# Side-chain replacements in a nanobody against a bacterial nitrogenase-associated protein

A loop phenylalanine marked the site on the target, a bacterial nitrogenase-associated protein. It shared this surface with helices bearing methionines and lysines, and with a short strand of acidic and aliphatic residues. All structures and binding effects described here were computed, and none was measured experimentally.

Target sequence: MEVIIYVKPECKNNKKQVEMLQSKNHSVTEKNIFEEEWTKEKLRPFFQNQPLEKWHNPYAPRVKSGEISPKNWDEDQVLAEMIQDNYLIRRPLLQAGDRQDCGFDSDLALELMASADVDEVLVCHQAGKVCD

Starting nanobody: QVQLAETGGGLVQPGGARTLSCAASESISRMSILGWYRQAPGKPRELVAEIIGQRRLNYGDSLKGRFTISRDNAANTVNLQMNNLAPEDTALYYCNAISATGYDVGEYWGQGTQVTVSS

Modelled complex:
Amino acid sequence: MEVIIYVKPECKNNKKQVEMLQSKNHSVTEKNIFEEEWTKEKLRPFFQNQPLEKWHNPYAPRVKSGEISPKNWDEDQVLAEMIQDNYLIRRPLLQAGDRQDCGFDSDLALELMASADVDEVLVCHQAGKVCD
Amino acid sequence: QVQLAETGGGLVQPGGARTLSCAASESISRMSILGWYRQAPGKPRELVAEIIGQRRLNYGDSLKGRFTISRDNAANTVNLQMNNLAPEDTALYYCNAISATGYDVGEYWGQGTQVTVSS
């Protein structure tokens, strides 16, 4: 199926993640996370299935240096800060059909890499066909 | 790098049972997907069983009930119990692991262990 993945350019792990998705016969579109015009409305669906503490990237430079401490931010502040500093966005962001998630350890990533006919199930949901 | 080594293959009589074991060089508790595949002569490699995340199990068509995958985190092994074996189960059986995060991101395969069911 078609998968959109938002990545940091030249990241070795993201490249391997793309290759794994392609090896499972997904059509992968890579997007540069730093070149997107992010809004809170565009970001929020990628995180809604994750606890708030997992929304930000703990390895972002300003977090590692101690300049900022996201652990006390509410949802609105986390999203606002991600728009201002895209390094704060936890990578990769994934979209497949109407599903969105963050992290390659997410449920969406696991389903896309599983050997079961995930593509057929997702295609049926996306195409509006009954999969009975 | 993750290295996988299968054991437990060999000759077995029809109706027999066998357990395959896969030892990993890295902790299997960190792997996103653990699985067993097989390839019979002249056929494509096919799923036998997999553990998705921590608890979700998936089996190849018509193998559920005869074959059981399990993980032993203490022994750091992934095991495949095979029951009621038939000649059509003759294949090279491969261990598979997917690491989604960390320094060892990738899909890893063992060398395979041959199971041969006599006619």

Residues were numbered sequentially along each chain, without an antibody numbering scheme. In the starting model, the binder's Ile33, Ile52 and Ile98 covered target Met113 and Ala114, and its Glu50 hydrogen-bonded to target Ser115. In CDR3, the binder's third recognition loop, Ala100 rested on the target phenylalanine, Phe104.

## Ile52 to Val and Tyr59 to Arg

After these CDR2 replacements, predicted affinity for the target was higher. Binder Ile52 had touched target Ala114, whereas the shorter valine met Leu110 as well. Binder Arg59 grazed target Val118 and Asp119, where tyrosine had made no lasting contact. Valine may have fitted the helix better, although its effect was not isolated. This mutant became the running best.

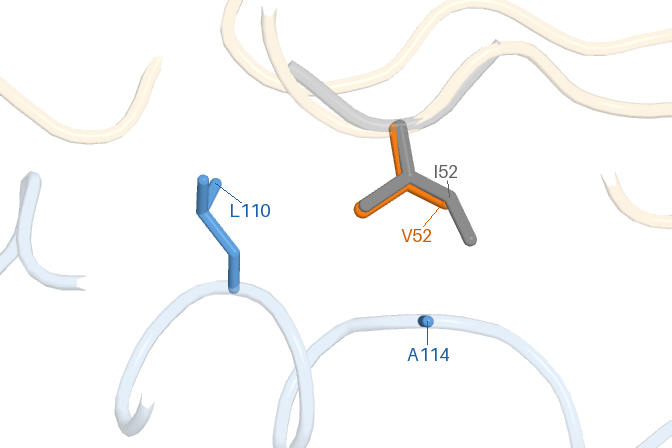
Ile52 to Val beside target Leu110 and Ala114, with the old binder laid onto the new pose (old side chain gray, new orange, target residues blue). Only one of the repeated predictions is pictured each time, with dashes for its possible hydrogen bonds; the discussion ignores those that don't recur across predictions.

## Arg56 to Ile, Arg59 to Lys, Ala100 to Ile and Val105 to Trp

This set was predicted to be strongly affinity-reducing. Binder Ala100 had lain against target Phe104, and binder Val105 against target Asn13 and Lys16, while both arginines were peripheral. The mutant could not be placed reliably, so crowding by the larger CDR3 residues remained a conjecture.

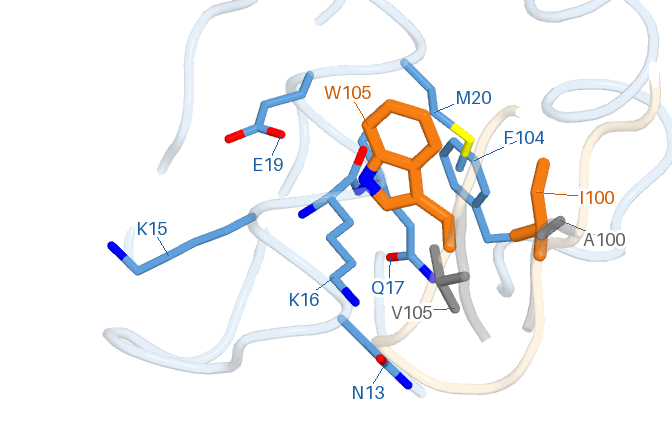
Val105 to Trp and Ala100 to Ile, laid onto the earlier pose near target Asn13, Lys16 and Phe104.

## Ile33 to Phe and Ala100 to Leu

With this pair, the binder was expected to bind much less tightly. Both residues kept their partners and gained others: binder Phe33 reached target Leu110, and binder Leu100 reached target Met20 and Met113. However, the nanobody moved, its Glu50 losing contacts with target Ser115 and its Val52 leaving target Ala114. The added bulk may have levered CDR2 away.

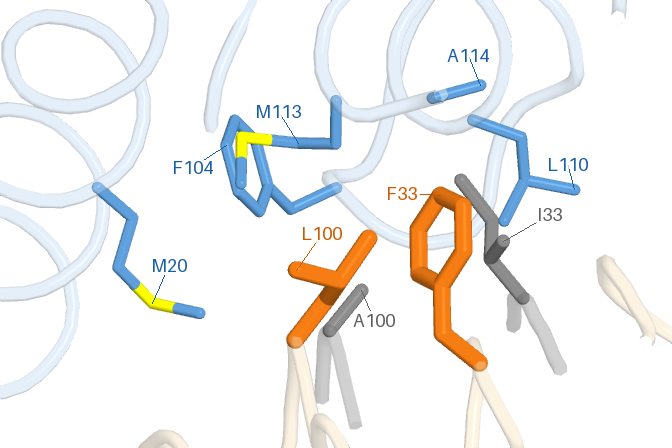
Ala100 to Leu and Ile33 to Phe among target Met20, Phe104, Leu110 and Met113.

## Ile33 to Phe, Leu57 to Met, Ile98 to Phe and Gly106 to Ala

Modelling these replacements suggested far poorer binding. Both binder isoleucines had contacted target Met113, while binder Leu57 and Gly106 only brushed the surface. No dependable arrangement emerged to show whether the new rings were too large for that patch.

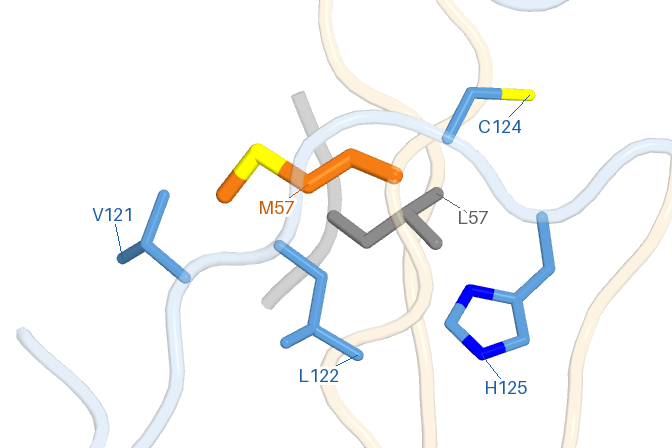
Leu57 to Met, laid onto the earlier pose near target Val121 and Leu122.

## Gly102 to Ala

Carrying Ala102, the nanobody was predicted to be a stronger binder than the running best. The glycine backbone had hydrogen-bonded to target Asn13; alanine instead bonded to the main chain of target Phe104. As the binder shifted, its Ile98 moved from target Met113 to Met20, its Ile33 gained target Leu110, and its Ala100 traded a bond to target Gln17 for contact with Met113. Alanine restricts backbone freedom and may have steadied this loop conformation. It was carried forward.

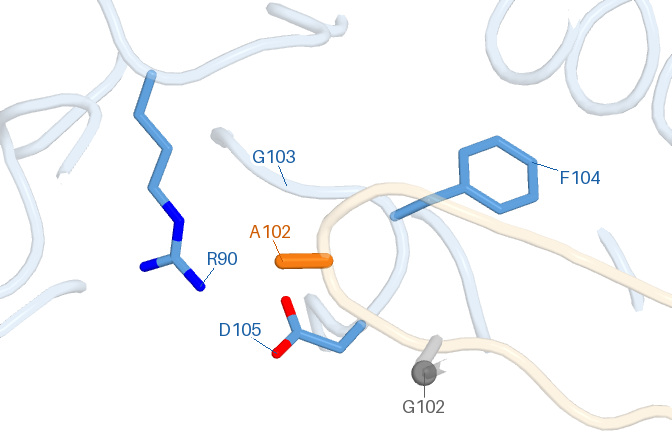
Gly102 to Ala near target Arg90, Phe104 and Asp105, with the old binder laid onto the new pose.

## Arg55 to Gln and Thr101 to Leu

After these replacements, computed affinity was lower. Binder Leu101 lacked threonine's main-chain bond to target Asp105, and binder Tyr103 lost its bond to target Gln17. Binder Gln55 gave up only faint contacts. Disturbed CDR3 backbone geometry was a plausible cause.

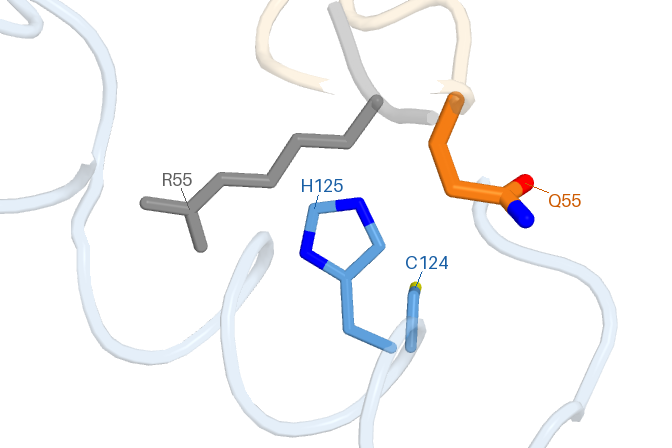
Arg55 to Gln near target Cys124 and His125, with the old binder laid onto the new pose.

## Ala100 to Val and Tyr103 to Val

The prediction classed this pair as strongly affinity-reducing. Binder Val100 added contact with target Asp105, but binder Val103 lost tyrosine's hold on target Gln17 and Tyr59. The nanobody shifted, and its residues 101 and 102 lost their main-chain bonds. Valine branches close to the backbone, which may have distorted the loop.

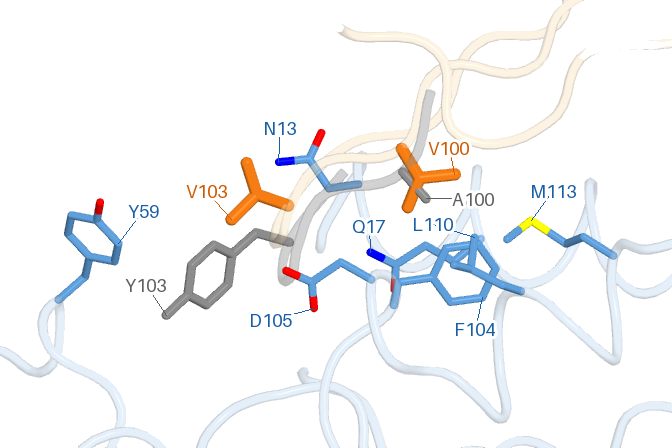
Tyr103 to Val and Ala100 to Val near target Asn13, Gln17, Tyr59 and Phe104.

## Gln54 to Ile and Glu107 to Tyr

With these replacements, much looser binding was expected. Binder position 54 made no stable contact in either form. Binder Tyr107 still lay against target Met20 but could not reproduce glutamate's salt bridge to target Lys24. That loss may have contributed, although an indirect effect of Ile54 was not excluded.

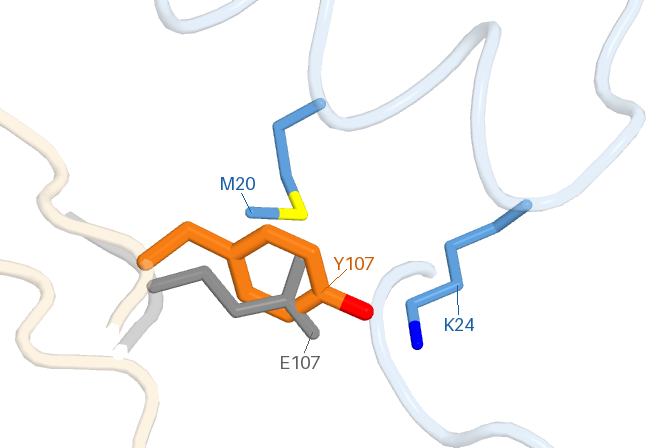
Glu107 to Tyr beside target Met20 and Lys24.

## Glu50 to Asp

Modelling this replacement suggested poorer binding. Binder Glu50 had pressed against target Ser115 and hydrogen-bonded to its backbone. Aspartate scarcely reached the serine, and the nanobody moved. Since the charge was conserved, side-chain length probably mattered.

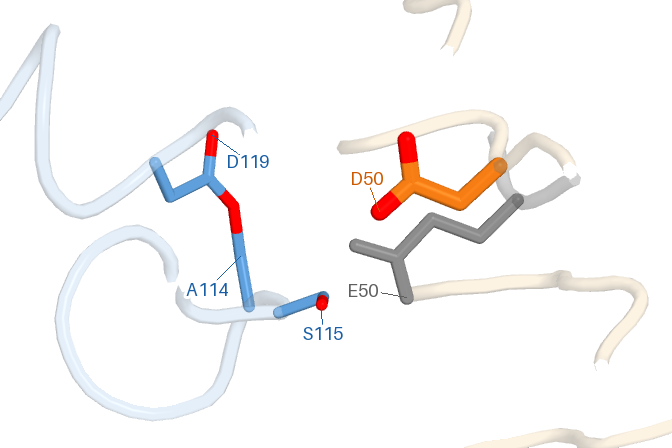
Glu50 to Asp near target Ala114, Ser115 and Asp119.

## Ser32 to Pro, Gly53 to His, Ile98 to Thr and Thr101 to Gln

This mutant was predicted to be a far weaker binder than the running best. Binder Pro32 and His53 firmed up marginal contacts with target Leu110, and the histidine hydrogen-bonded to target Asp107. Conversely, binder Thr98 only skimmed target Met20, and binder Gln101 lost the main-chain bond to target Asp105. The CDR3 losses may have outweighed the gains.

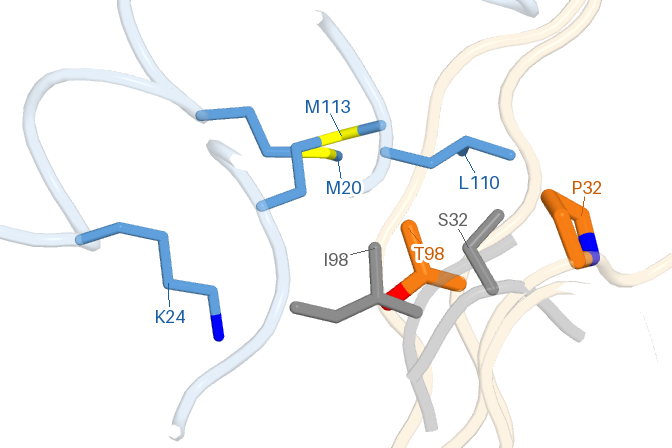
Ile98 to Thr and Ser32 to Pro near target Met20, Leu110 and Met113.

## Gln54 to Pro, Arg59 to Tyr, Tyr103 to Glu and Gly106 to Asp

After these replacements, predicted affinity was higher. Where arginine had been marginal, the restored binder Tyr59 paired its backbone with target Asp119 and leaned on Val121. Binder Pro54 hardly touched the target, but its neighbour Arg55 gained a main-chain bond to target Val123, and binder Arg56 a salt bridge to target Glu120.

Binder Glu103 kept the backbone bonds to target Asn13 and Gln17 while losing contact with target Tyr59. Binder Asp106 formed a salt bridge with target Lys16, where glycine had offered nothing, although binder Glu107 lost its bridge to target Lys24. Strand pairing and charge complementarity may both have helped. The whole set was carried forward.

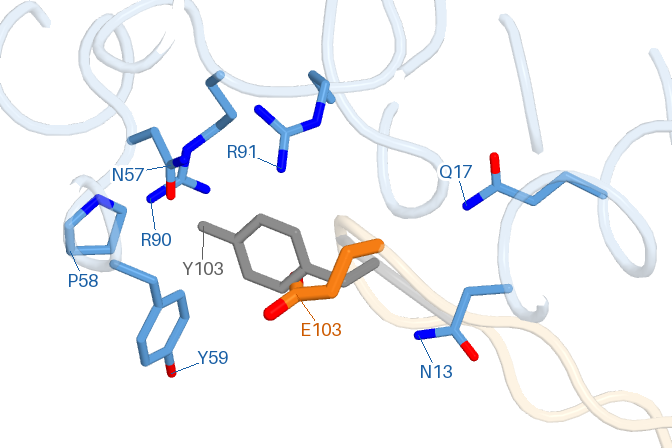
Tyr103 to Glu near target Asn13, Gln17, Tyr59, Arg90 and Arg91.

## Arg56 to Trp, Asn58 to Val, Ala102 to Val and Asp104 to Lys

This combination was computed to be affinity-reducing. The tryptophan and valines found new packing partners, but the salt bridges from binder Arg56 to target Glu120 and from binder Asp104 to target Lys16 disappeared. Binder Arg55 and Leu57 also lost their main-chain bonds to target Val123 and Val121. The new packing apparently did not compensate.

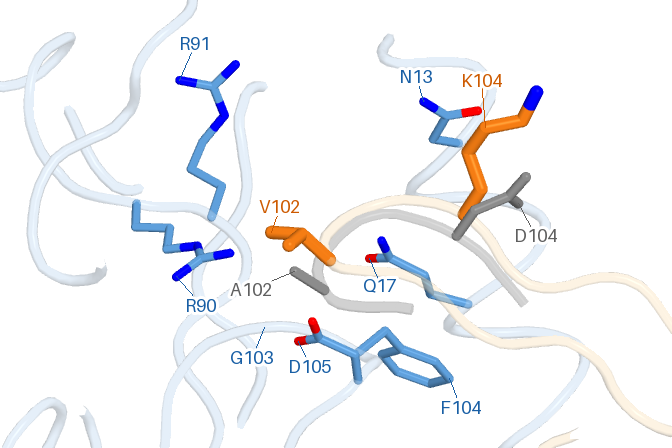
Ala102 to Val and Asp104 to Lys near target Asn13, Gln17, Arg90 and Phe104.

## Val52 to Phe, Leu57 to Thr, Ile98 to Tyr and Asp104 to Asn

With this set, the binder was expected to bind far less tightly. Its Tyr98 gained a hydrogen bond to target Lys24, but its Phe52 left target Leu110 and its Thr57 left the target strand. Neutral binder Asn104 held target Lys16 by a hydrogen bond instead of a salt bridge. The nanobody shifted, perhaps to accommodate the rings, and its Glu50 lost contacts with target Ser115.

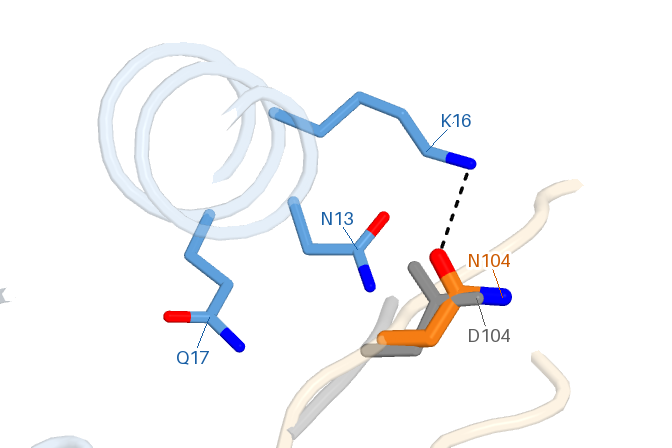
Asp104 to Asn beside target Asn13, Lys16 and Gln17.

## Arg56 to Tyr and Asp104 to Thr

Modelling this pair suggested poorer binding. Binder Tyr56 retained contact with target Leu122, whereas binder Thr104 made only glancing contacts. The salt bridges to target Glu120 and Lys16 were again lost, together with the main-chain pairing of binder residues 55 and 57. One or both charges may therefore have helped position the binder.

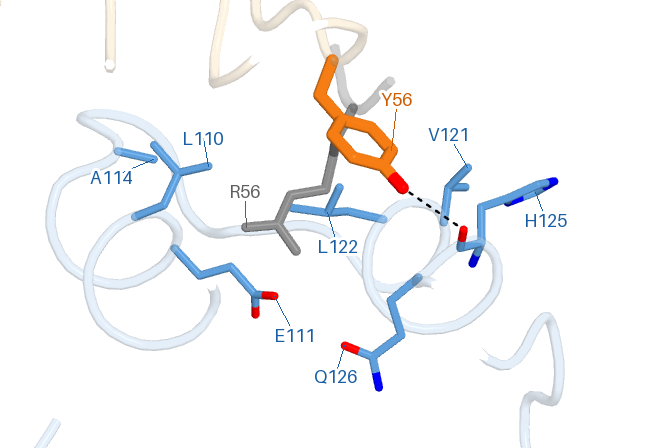
Arg56 to Tyr near target Glu111, Val121 and Leu122.

## Arg56 to Trp and Ile98 to Gln

Carrying these replacements, the nanobody was predicted to bind far more weakly than the running best. They removed the binder's positive partner for target Glu120 and its hydrophobic partner for target Met20. Either could have mattered, but the modelled complex was too uncertain to interpret.

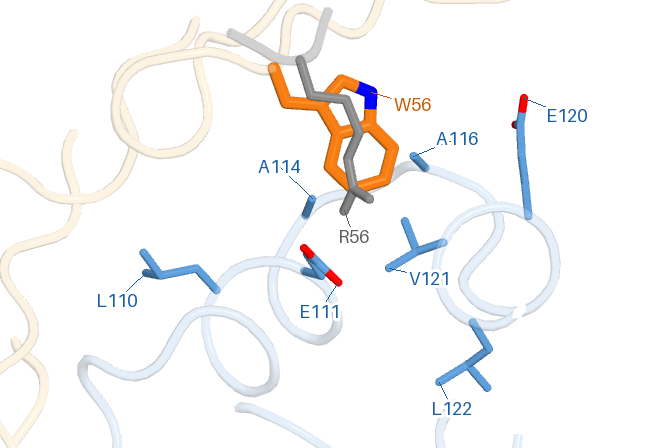
Arg56 to Trp, laid onto the earlier pose near target Glu111, Glu120 and Leu122.

## Arg55 to Asp

After this replacement, predicted affinity was about the same. Binder Asp55 lost arginine's packing against target Val123 but kept the main-chain bond to it. Tolerance of a charge reversal implied that this position acted mainly through its backbone. The running best retained arginine.

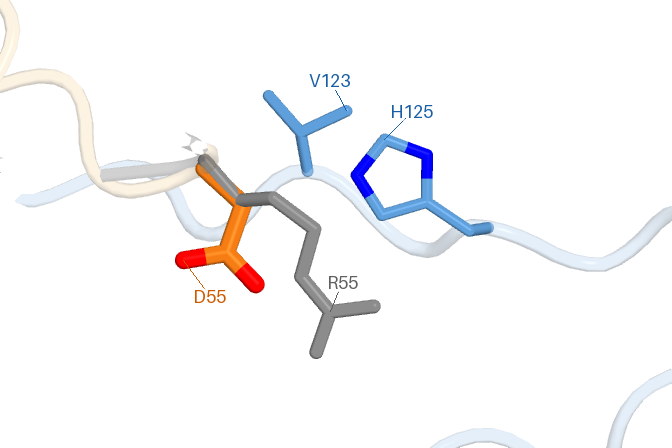
Arg55 to Asp beside target Val123 and His125.

## The final design and the target's preferences

The best design differed from the start by Ile52 to Val, Gln54 to Pro, Gly102 to Ala, Tyr103 to Glu and Gly106 to Asp. It was predicted to bind far better, through a confidently modelled interface.

Final sequence: QVQLAETGGGLVQPGGARTLSCAASESISRMSILGWYRQAPGKPRELVAEIVGPRRLNYGDSLKGRFTISRDNAANTVNLQMNNLAPEDTALYYCNAISATAEDVDEYWGQGTQVTVSS

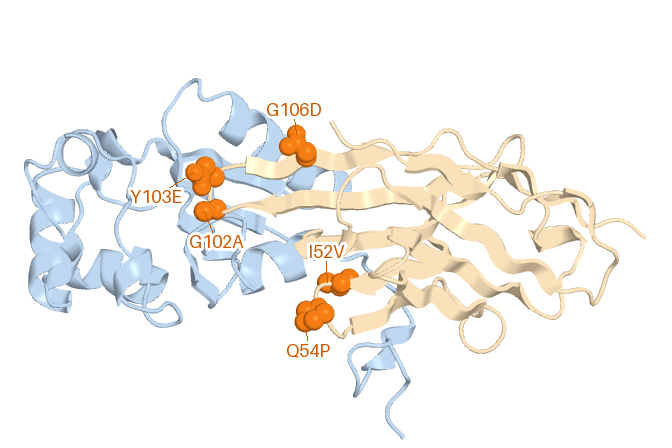
The final complex, with the target pale blue, the binder pale orange and side chains differing from the start as orange spheres.

The predictions favored backbone pairing: binder residues 55, 57 and 59 along target Val123, Val121 and Asp119, and binder Thr101 and Ala102 against target Asp105 and Phe104. They also favored modest aliphatic side chains, with binder Ile33, Val52, Ile98 and Ala100 covering target Met20, Phe104 and the helix from Leu110 to Ala114. The preferred charges were binder Arg56 opposite target Glu120, binder Asp104 and Asp106 opposite target Lys16, and binder Glu50, long enough to reach target Ser115.

Among these preferences, only Ala102 and Glu50 were isolated by single replacements. The combined mutants argued against enlarging binder positions 33 and 100, placing aromatic or polar residues at 98, and replacing Arg56, Thr101, Asp104 or Glu107. Extra packing was consistently disfavored when it came at the cost of backbone hydrogen bonds along the target strand or at Ser115.